Designing a minibinder against 4-hydroxybenzoyl-CoA thioesterase

A tyrosine stands on one of the target's helices, next to a strand, offering a binder both an aromatic ring and a hydroxyl. The target is 4-hydroxybenzoyl-CoA thioesterase from Alphaproteobacteria, and the binder has 87 residues. Nothing here is measured: every structure and every effect on binding is a model's prediction.

Target sequence: MLEYSVSFGDCDPAGIVFYPRTYAWFDRAFHDWLRNFGGHGKICQTLGAVGIGLLEAKAQFRRPMRDGDRLRIALSIEEWGRKTLRLGYEITVAGEVAAVGGELRGLFTPAGDAIVASDIEVLRKLLGEDG

Starting binder: MRYRLRITAREEEDEPGVFTQTRRIFYLDGDGRITPAPPEPPSDIPTLNPDGTVTQEMDVDSPDSVFDDPAVIEFVRTAARILRAAR

Structure prediction before any mutation:
Amino acid sequence: MLEYSVSFGDCDPAGIVFYPRTYAWFDRAFHDWLRNFGGHGKICQTLGAVGIGLLEAKAQFRRPMRDGDRLRIALSIEEWGRKTLRLGYEITVAGEVAAVGGELRGLFTPAGDAIVASDIEVLRKLLGEDG
Amino acid sequence: MRYRLRITAREEEDEPGVFTQTRRIFYLDGDGRITPAPPEPPSDIPTLNPDGTVTQEMDVDSPDSVFDDPAVIEFVRTAARILRAAR
Repeated sequence: MLEYSVSFGDCDPAGIVFYPRTYAWFDRAFHDWLRNFGGHGKICQTLGAVGIGLLEAKAQFRRPMRDGDRLRIALSIEEWGRKTLRLGYEITVAGEVAAVGGELRGLFTPAGDAIVASDIEVLRKLLGEDG
Repeated sequence: MRYRLRITAREEEDEPGVFTQTRRIFYLDGDGRITPAPPEPPSDIPTLNPDGTVTQEMDVDSPDSVFDDPAVIEFVRTAARILRAAR
């Protein structure tokens, strides 16, 4: 769970959050969660990966978020695929859902002069965590 | 290195005022390779698709620039206008 206070710099002139900001907040929540396991850099070093990279990000905007709102951002694991991890996100303001989102991520690994998505199982085992 | 960002926006049919935006910047092919874009030139024009979504593609210099890129922010405004006009 990540908490964040919206500032005017997150907003359009009417004081409503620019929708693209939510993707940065999902990414921040993801990396904050990884801190429990040593952080993205350490995890990638351990696994021989260049990154737990983003293949797709999705956000659904249900209510406007405004300057001064205090956000709670919840992360959940929706699915461990073969080569992918699917994450879910929920942003609440005062107990009400303002946005929901998701990410599809892969374990990006060098293969010669290319990058490939390696099997996600090594990441799942390292994190050891479903809930 | 150049990355081809693809953004698609829609308004939910059953929930007016509720918008969904999907972004892709890294692409997984059938051989398991991660690529930053197909080789096609960028399209800088937001396009209303037959399924009622609006898509724009653009080249960016970094995957991190997608959070604050002025072109991405302008897409949000333009797509909202196109989606309202189309309903």

That tyrosine is the target's Y23. The binder's second strand pairs with the target's strand from A57 to F61, while a binder loop lies along target I115. Each trial mutates the running best, initially the starting binder.

Binder Y27, in the second strand, only grazes target L55. Does Y27I bring about stronger binding? No, predicted binding weakens. I27 rests against target F108, but binder F26 loses its hold on target L54 and F108, so the rearrangement may cost more than it gains.

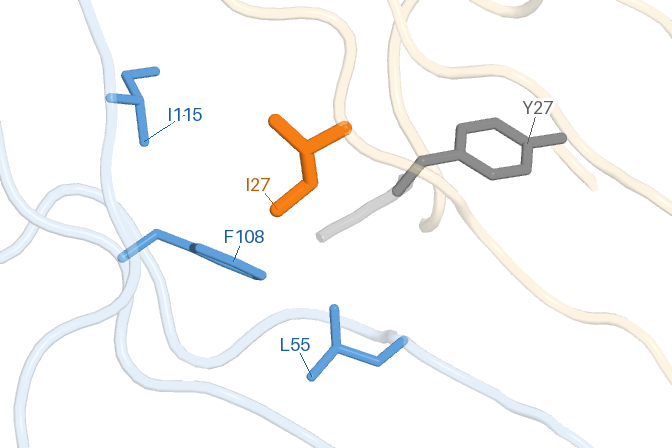
Y27I near target L55, F108 and I115, with the old side chain gray, the new one orange and target residues blue. Only one of the repeated predictions is pictured each time, with dashes for its possible hydrogen bonds; the text counts only contacts that most of the models share.

Binder I25, in the same strand, brushes target L54 and L55. Can you tell me whether I25E weakens or strengthens the grip? It greatly weakens the predicted grip, and the model finds no convincing placement. A charge is probably unwelcome beside these leucines.

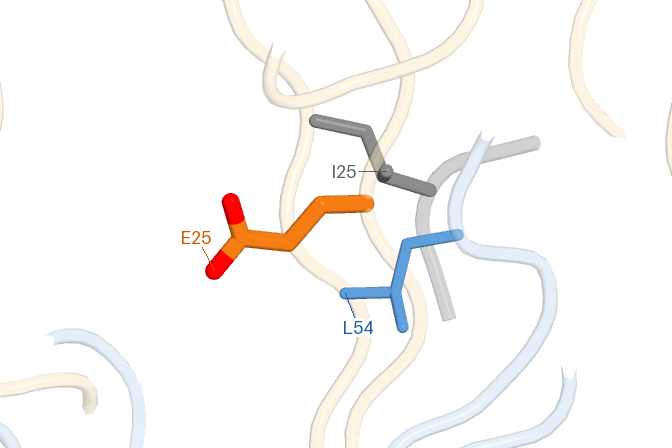
I25E beside target L54.

Binder T20 lies against target K58 and hydrogen-bonds to Q60, while the binder's loop residue I34 nestles against target F108 and I115 through A117. How would you rate T20E+I34A? Most likely very harmful, with no reliable complex predicted. Alanine presumably gives up hydrophobic contact, but this trial cannot divide the blame.

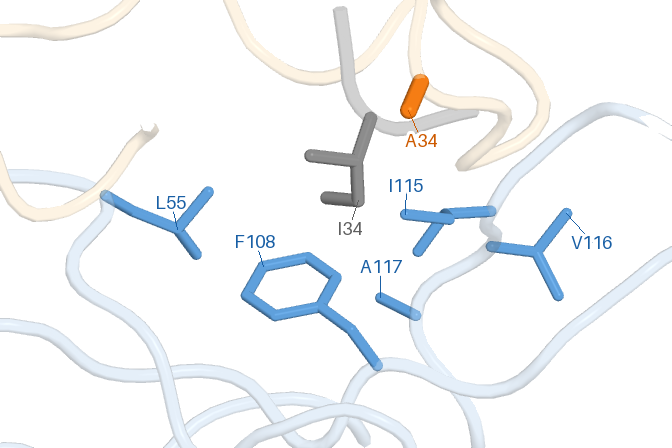
I34A with target L55, F108, I115, V116 and A117.

Binder G17, in the loop before the second strand, hardly reaches target F61. Is G17P likely to harm binding? Yes, severely: the model can no longer dock the binder with confidence. Proline may forbid a backbone shape that glycine allows.

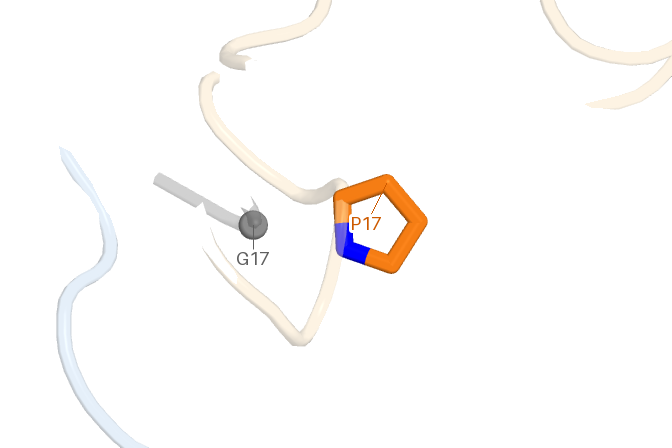
G17P, with no target residue close enough to draw.

Binder T22, midway along the second strand, rests on target E56. Does the T22Y variant lose or gain affinity? It loses much of its predicted affinity and has no trustworthy pose. The ring may be too bulky here.

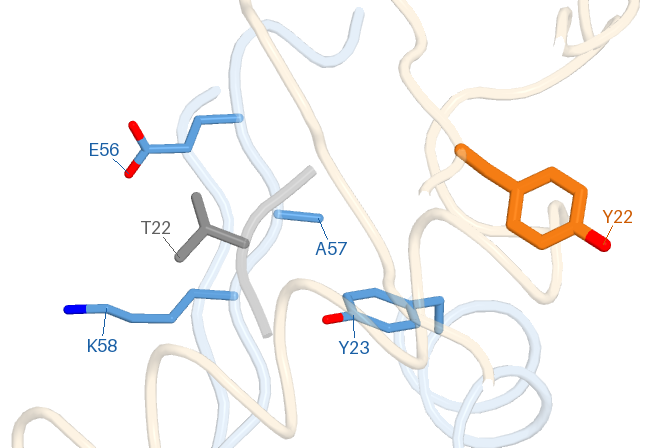
T22Y laid onto the earlier pose, with target Y23, E56, A57 and K58.

Binder A80, in the helix, has no lasting contact with the target. Does the A80T variant hold on as well as before? Yes, and even better in the prediction, so it becomes the running best. T80 makes no lasting contact either, though binder I25 now pairs backbones with target L55 and Y27 bonds to the backbone of target L54. The benefit appears indirect.

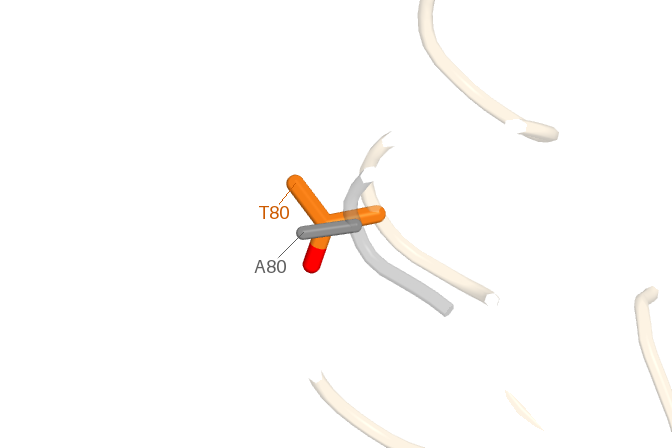
A80T, with no target residue within drawing range.

Binder I45 sits in a loop without steady contact. Does I45P bring about stronger binding? Yes, stronger binding is predicted, and it is carried forward with A80T. P45 also stays clear, while binder D14 gains a hydrogen bond to target Q60 and E15 loses its salt bridge to target R62. Proline may stiffen the loop, but the contacts offer no clear explanation.

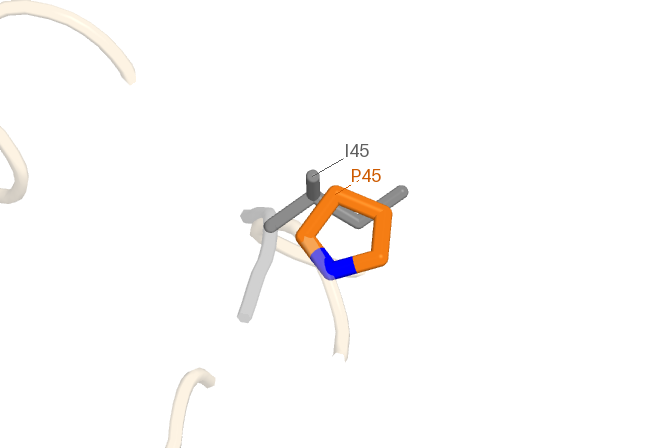
I45P, with the old binder laid onto the new pose and no target residue nearby.

Binder R23 lies against target Y23, hydrogen-bonds to it and pairs backbones with target A57. The binder's helix residue V76 touches target P20 and Y23. Would you say R23L+V76A weakens or strengthens the grip? It sharply weakens the modelled grip. L23 keeps the packing and pairing without the side-chain hydrogen bond, and A76 merely skims target Y19. Thinner cover over the target's helix may be responsible, though neither mutation is isolated.

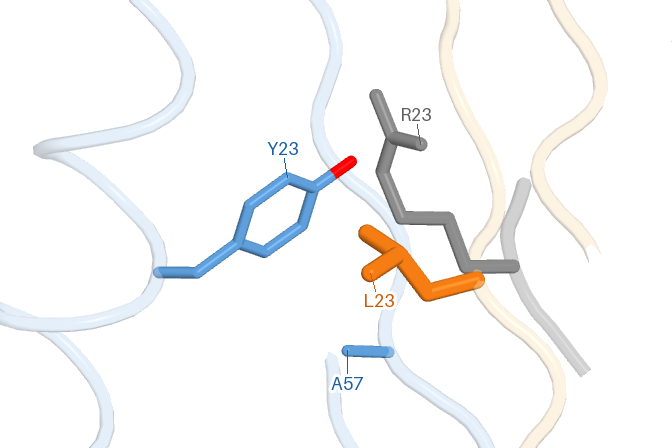
R23L with target Y23 and A57.

With binder R23 again against target Y23, how would you rate R23V? Neutral, most likely, and the running best stays. V23 retains only the backbone pairing with target A57, and the pose shifts. Regained contacts with target Q60 and R62 may compensate, so arginine seems dispensable in this setting.

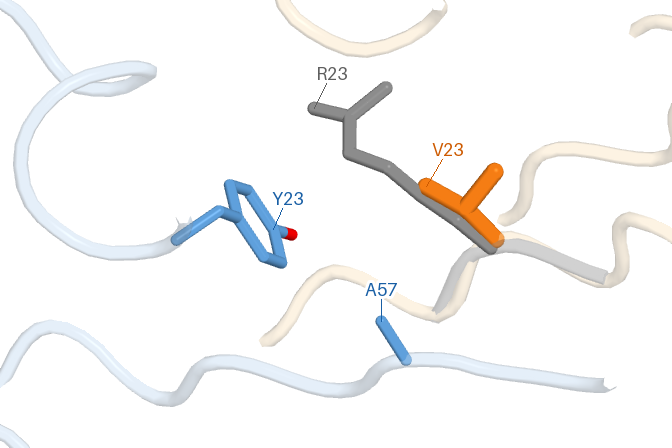
R23V with target Y23 and A57.

Binder Y3, in the first strand, leans on target I115. Is Y3F likely to be harmful? Yes, the predicted loss is large. F3 loses that contact, the binder moves, and its P63 no longer pairs with target L54. The hydroxyl may help position this region, although no bond from it to the target is seen.

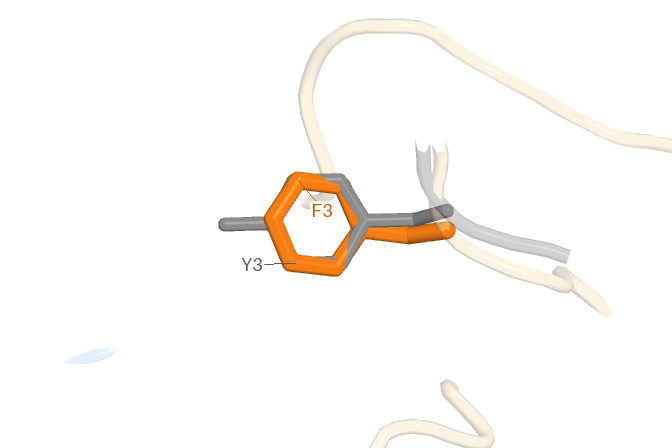
Y3F, with the old binder laid onto the new pose and no target residue close enough to show.

Binder R84, late in the helix, lies along target Y19 and hydrogen-bonds to it. Does R84Y lose or gain affinity? It loses a great deal of computed affinity. Y84 makes no steady contact, suggesting that a rigid ring cannot copy arginine's flexible reach.

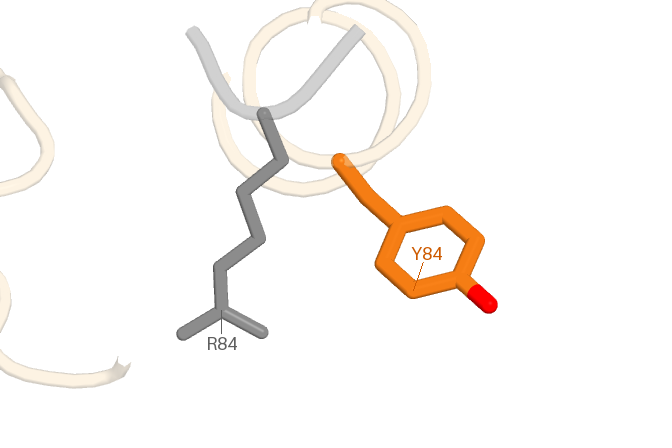
R84Y, with the old binder laid onto the new pose and no target residue in range.

Binder Q21, in the second strand, hydrogen-bonds to target Y23, touches F61 and pairs backbones with A59. Does the Q21Y variant still hold on as well? No, it is predicted to hold far less well. Y21 keeps the pairing and meets target Y19 and F61, but the bond to target Y23 disappears and the pose changes. This spot seems to suit a slimmer polar side chain.

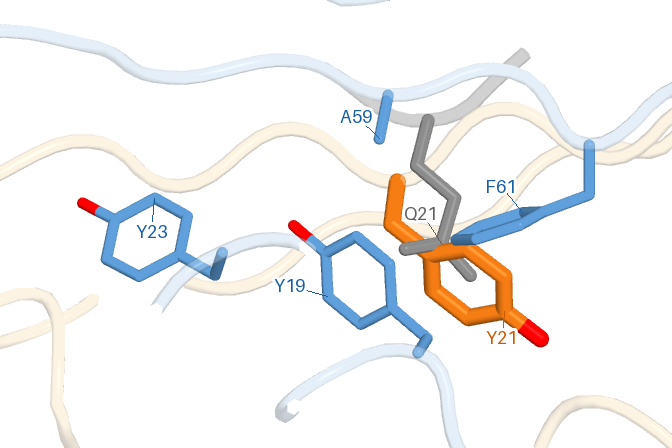
Q21Y among target Y19, Y23, A59 and F61.

Binder I34 now rests on target F108 and I115, pairing backbones with the latter. Does I34H bring about stronger binding? No, modelled binding weakens. H34 keeps these contacts, though binder M1 leaves target I115. A polar ring probably suits this oily patch less well than isoleucine.

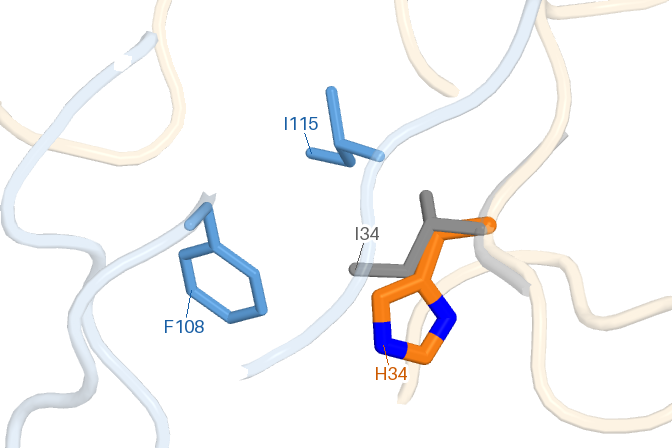
I34H against target F108 and I115.

Binder T20 still lies against target K58. Can you tell me whether T20E alone weakens or strengthens the grip? It weakens the predicted grip. E20 only brushes target A59 and Q60 and forms no salt bridge with K58. Threonine's compact, strand-favoring shape may matter more than a nearby opposite charge.

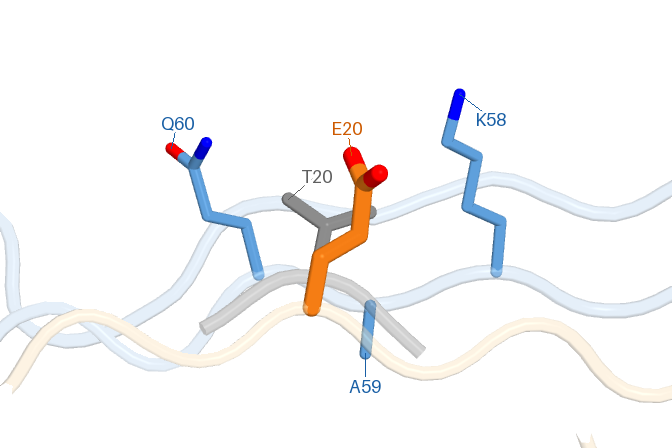
T20E near target K58, A59 and Q60.

Binder T22 rests on target E56, and binder R23 packs and hydrogen-bonds with target Y23. How would you rate T22V+R23Y? Beneficial, most likely, and the pair joins the running best. V22 reaches both E56 and K58 of the target, while the binder's new Y23 lies against target Y23 and keeps the pairing with A57. Valine's strand preference and contact between the rings could both contribute.

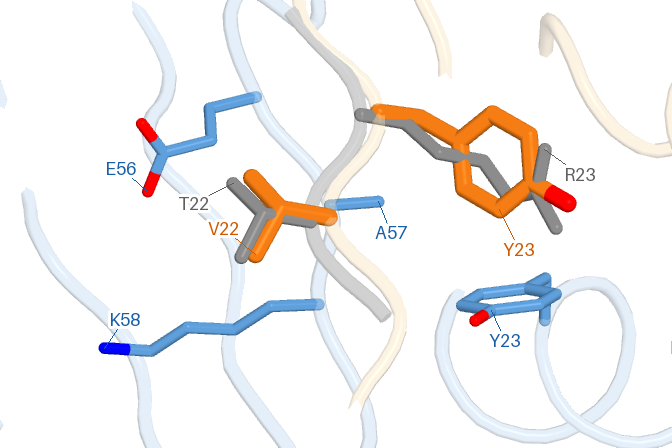
T22V+R23Y with target Y23, E56, A57 and K58.

Binder Y23 now sits against target Y23. Is Y23V likely to be harmful? Yes, very harmful in the model. V23 still touches that tyrosine, but the pose shifts and binder I34 loses its pairing with target I115. Valine was tolerated here when binder position 22 held threonine, so the ring's value probably depends on its neighbor.

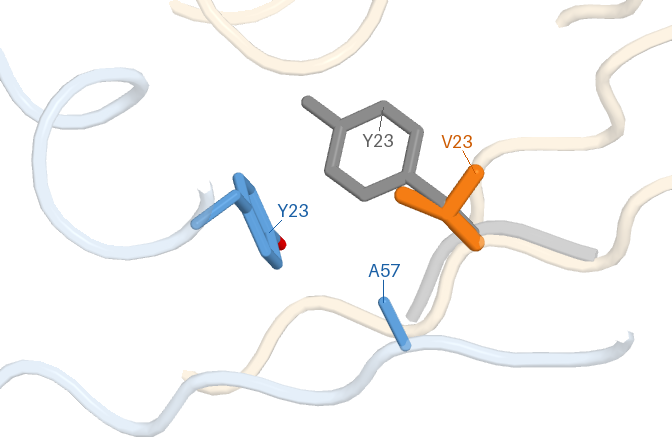
Y23V with target Y23 and A57.

In a binder loop, D61 has no steady contact, while D64 touches target H31 and H40 and bonds through its backbone to H31 and R105. Does D61E+D64S lose or gain affinity? Neither, by prediction, so the pair is not kept. E61 stays clear, and S64 preserves the backbone bonds while hydrogen-bonding to target H40 and the I52 backbone. Perhaps the backbone does most of the work here.

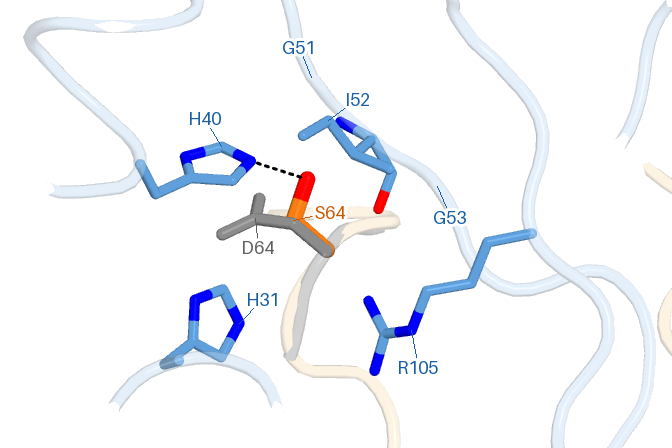
D64S with target H31, H40, I52 and R105.

Binder D68, in the same loop, sits near the like charge of target D27. Does the D68N variant hold on as well as before? Yes, about as well in the prediction, and the running best stays. N68 hydrogen-bonds to target D27, but binder D64 loses touch with target H31, which may cancel the gain.

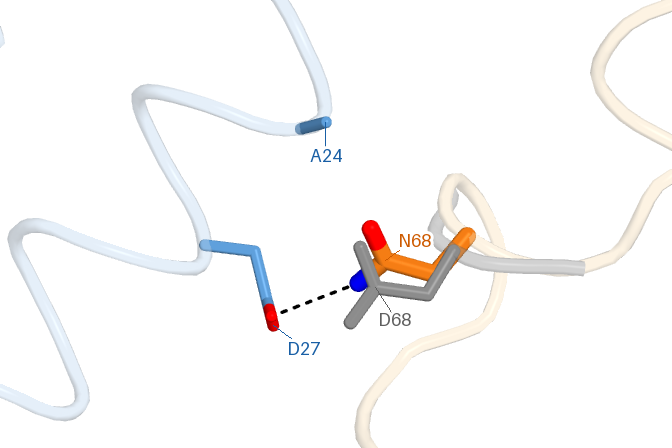
D68N near target A24 and D27.

The overall best design carries T22V+R23Y+I45P+A80T. It has a confidently modelled interface and is predicted to bind far better than the start. In it, binder T80 does touch target Y19.

Final binder: MRYRLRITAREEEDEPGVFTQVYRIFYLDGDGRITPAPPEPPSDPPTLNPDGTVTQEMDVDSPDSVFDDPAVIEFVRTATRILRAAR

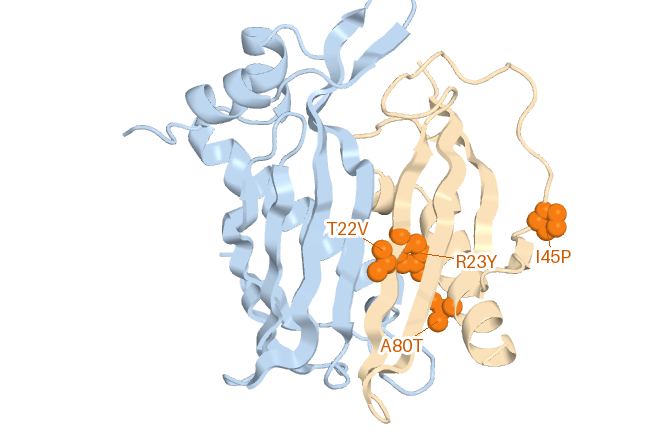
The final complex, with the target pale blue, the binder pale orange and the changed side chains as orange spheres.

What does this target want? The predictions favor a binder strand paired with target L55, A57, A59 and F61. Along that strand they favor threonine at 20, slim polar glutamine at 21, and valine at 22 together with tyrosine at 23, facing the target's Y23. The patch formed by target L54, L55, F108 and I115 suits hydrophobic isoleucines at binder positions 25 and 34, with tyrosines at 3 and 27. On the binder's helix, the predictions favor threonine at 80 and arginine's reach from 84 to target Y19. Away from the interface, they favor proline at 45.

They disfavor glutamate at binder positions 20 and 25, tyrosine at 21, 22 and 84, histidine at 34, proline at 17, and the paired trimming of R23 and V76. The polar swaps tried at 61, 64 and 68 bring no predicted gain, even where they add a hydrogen bond.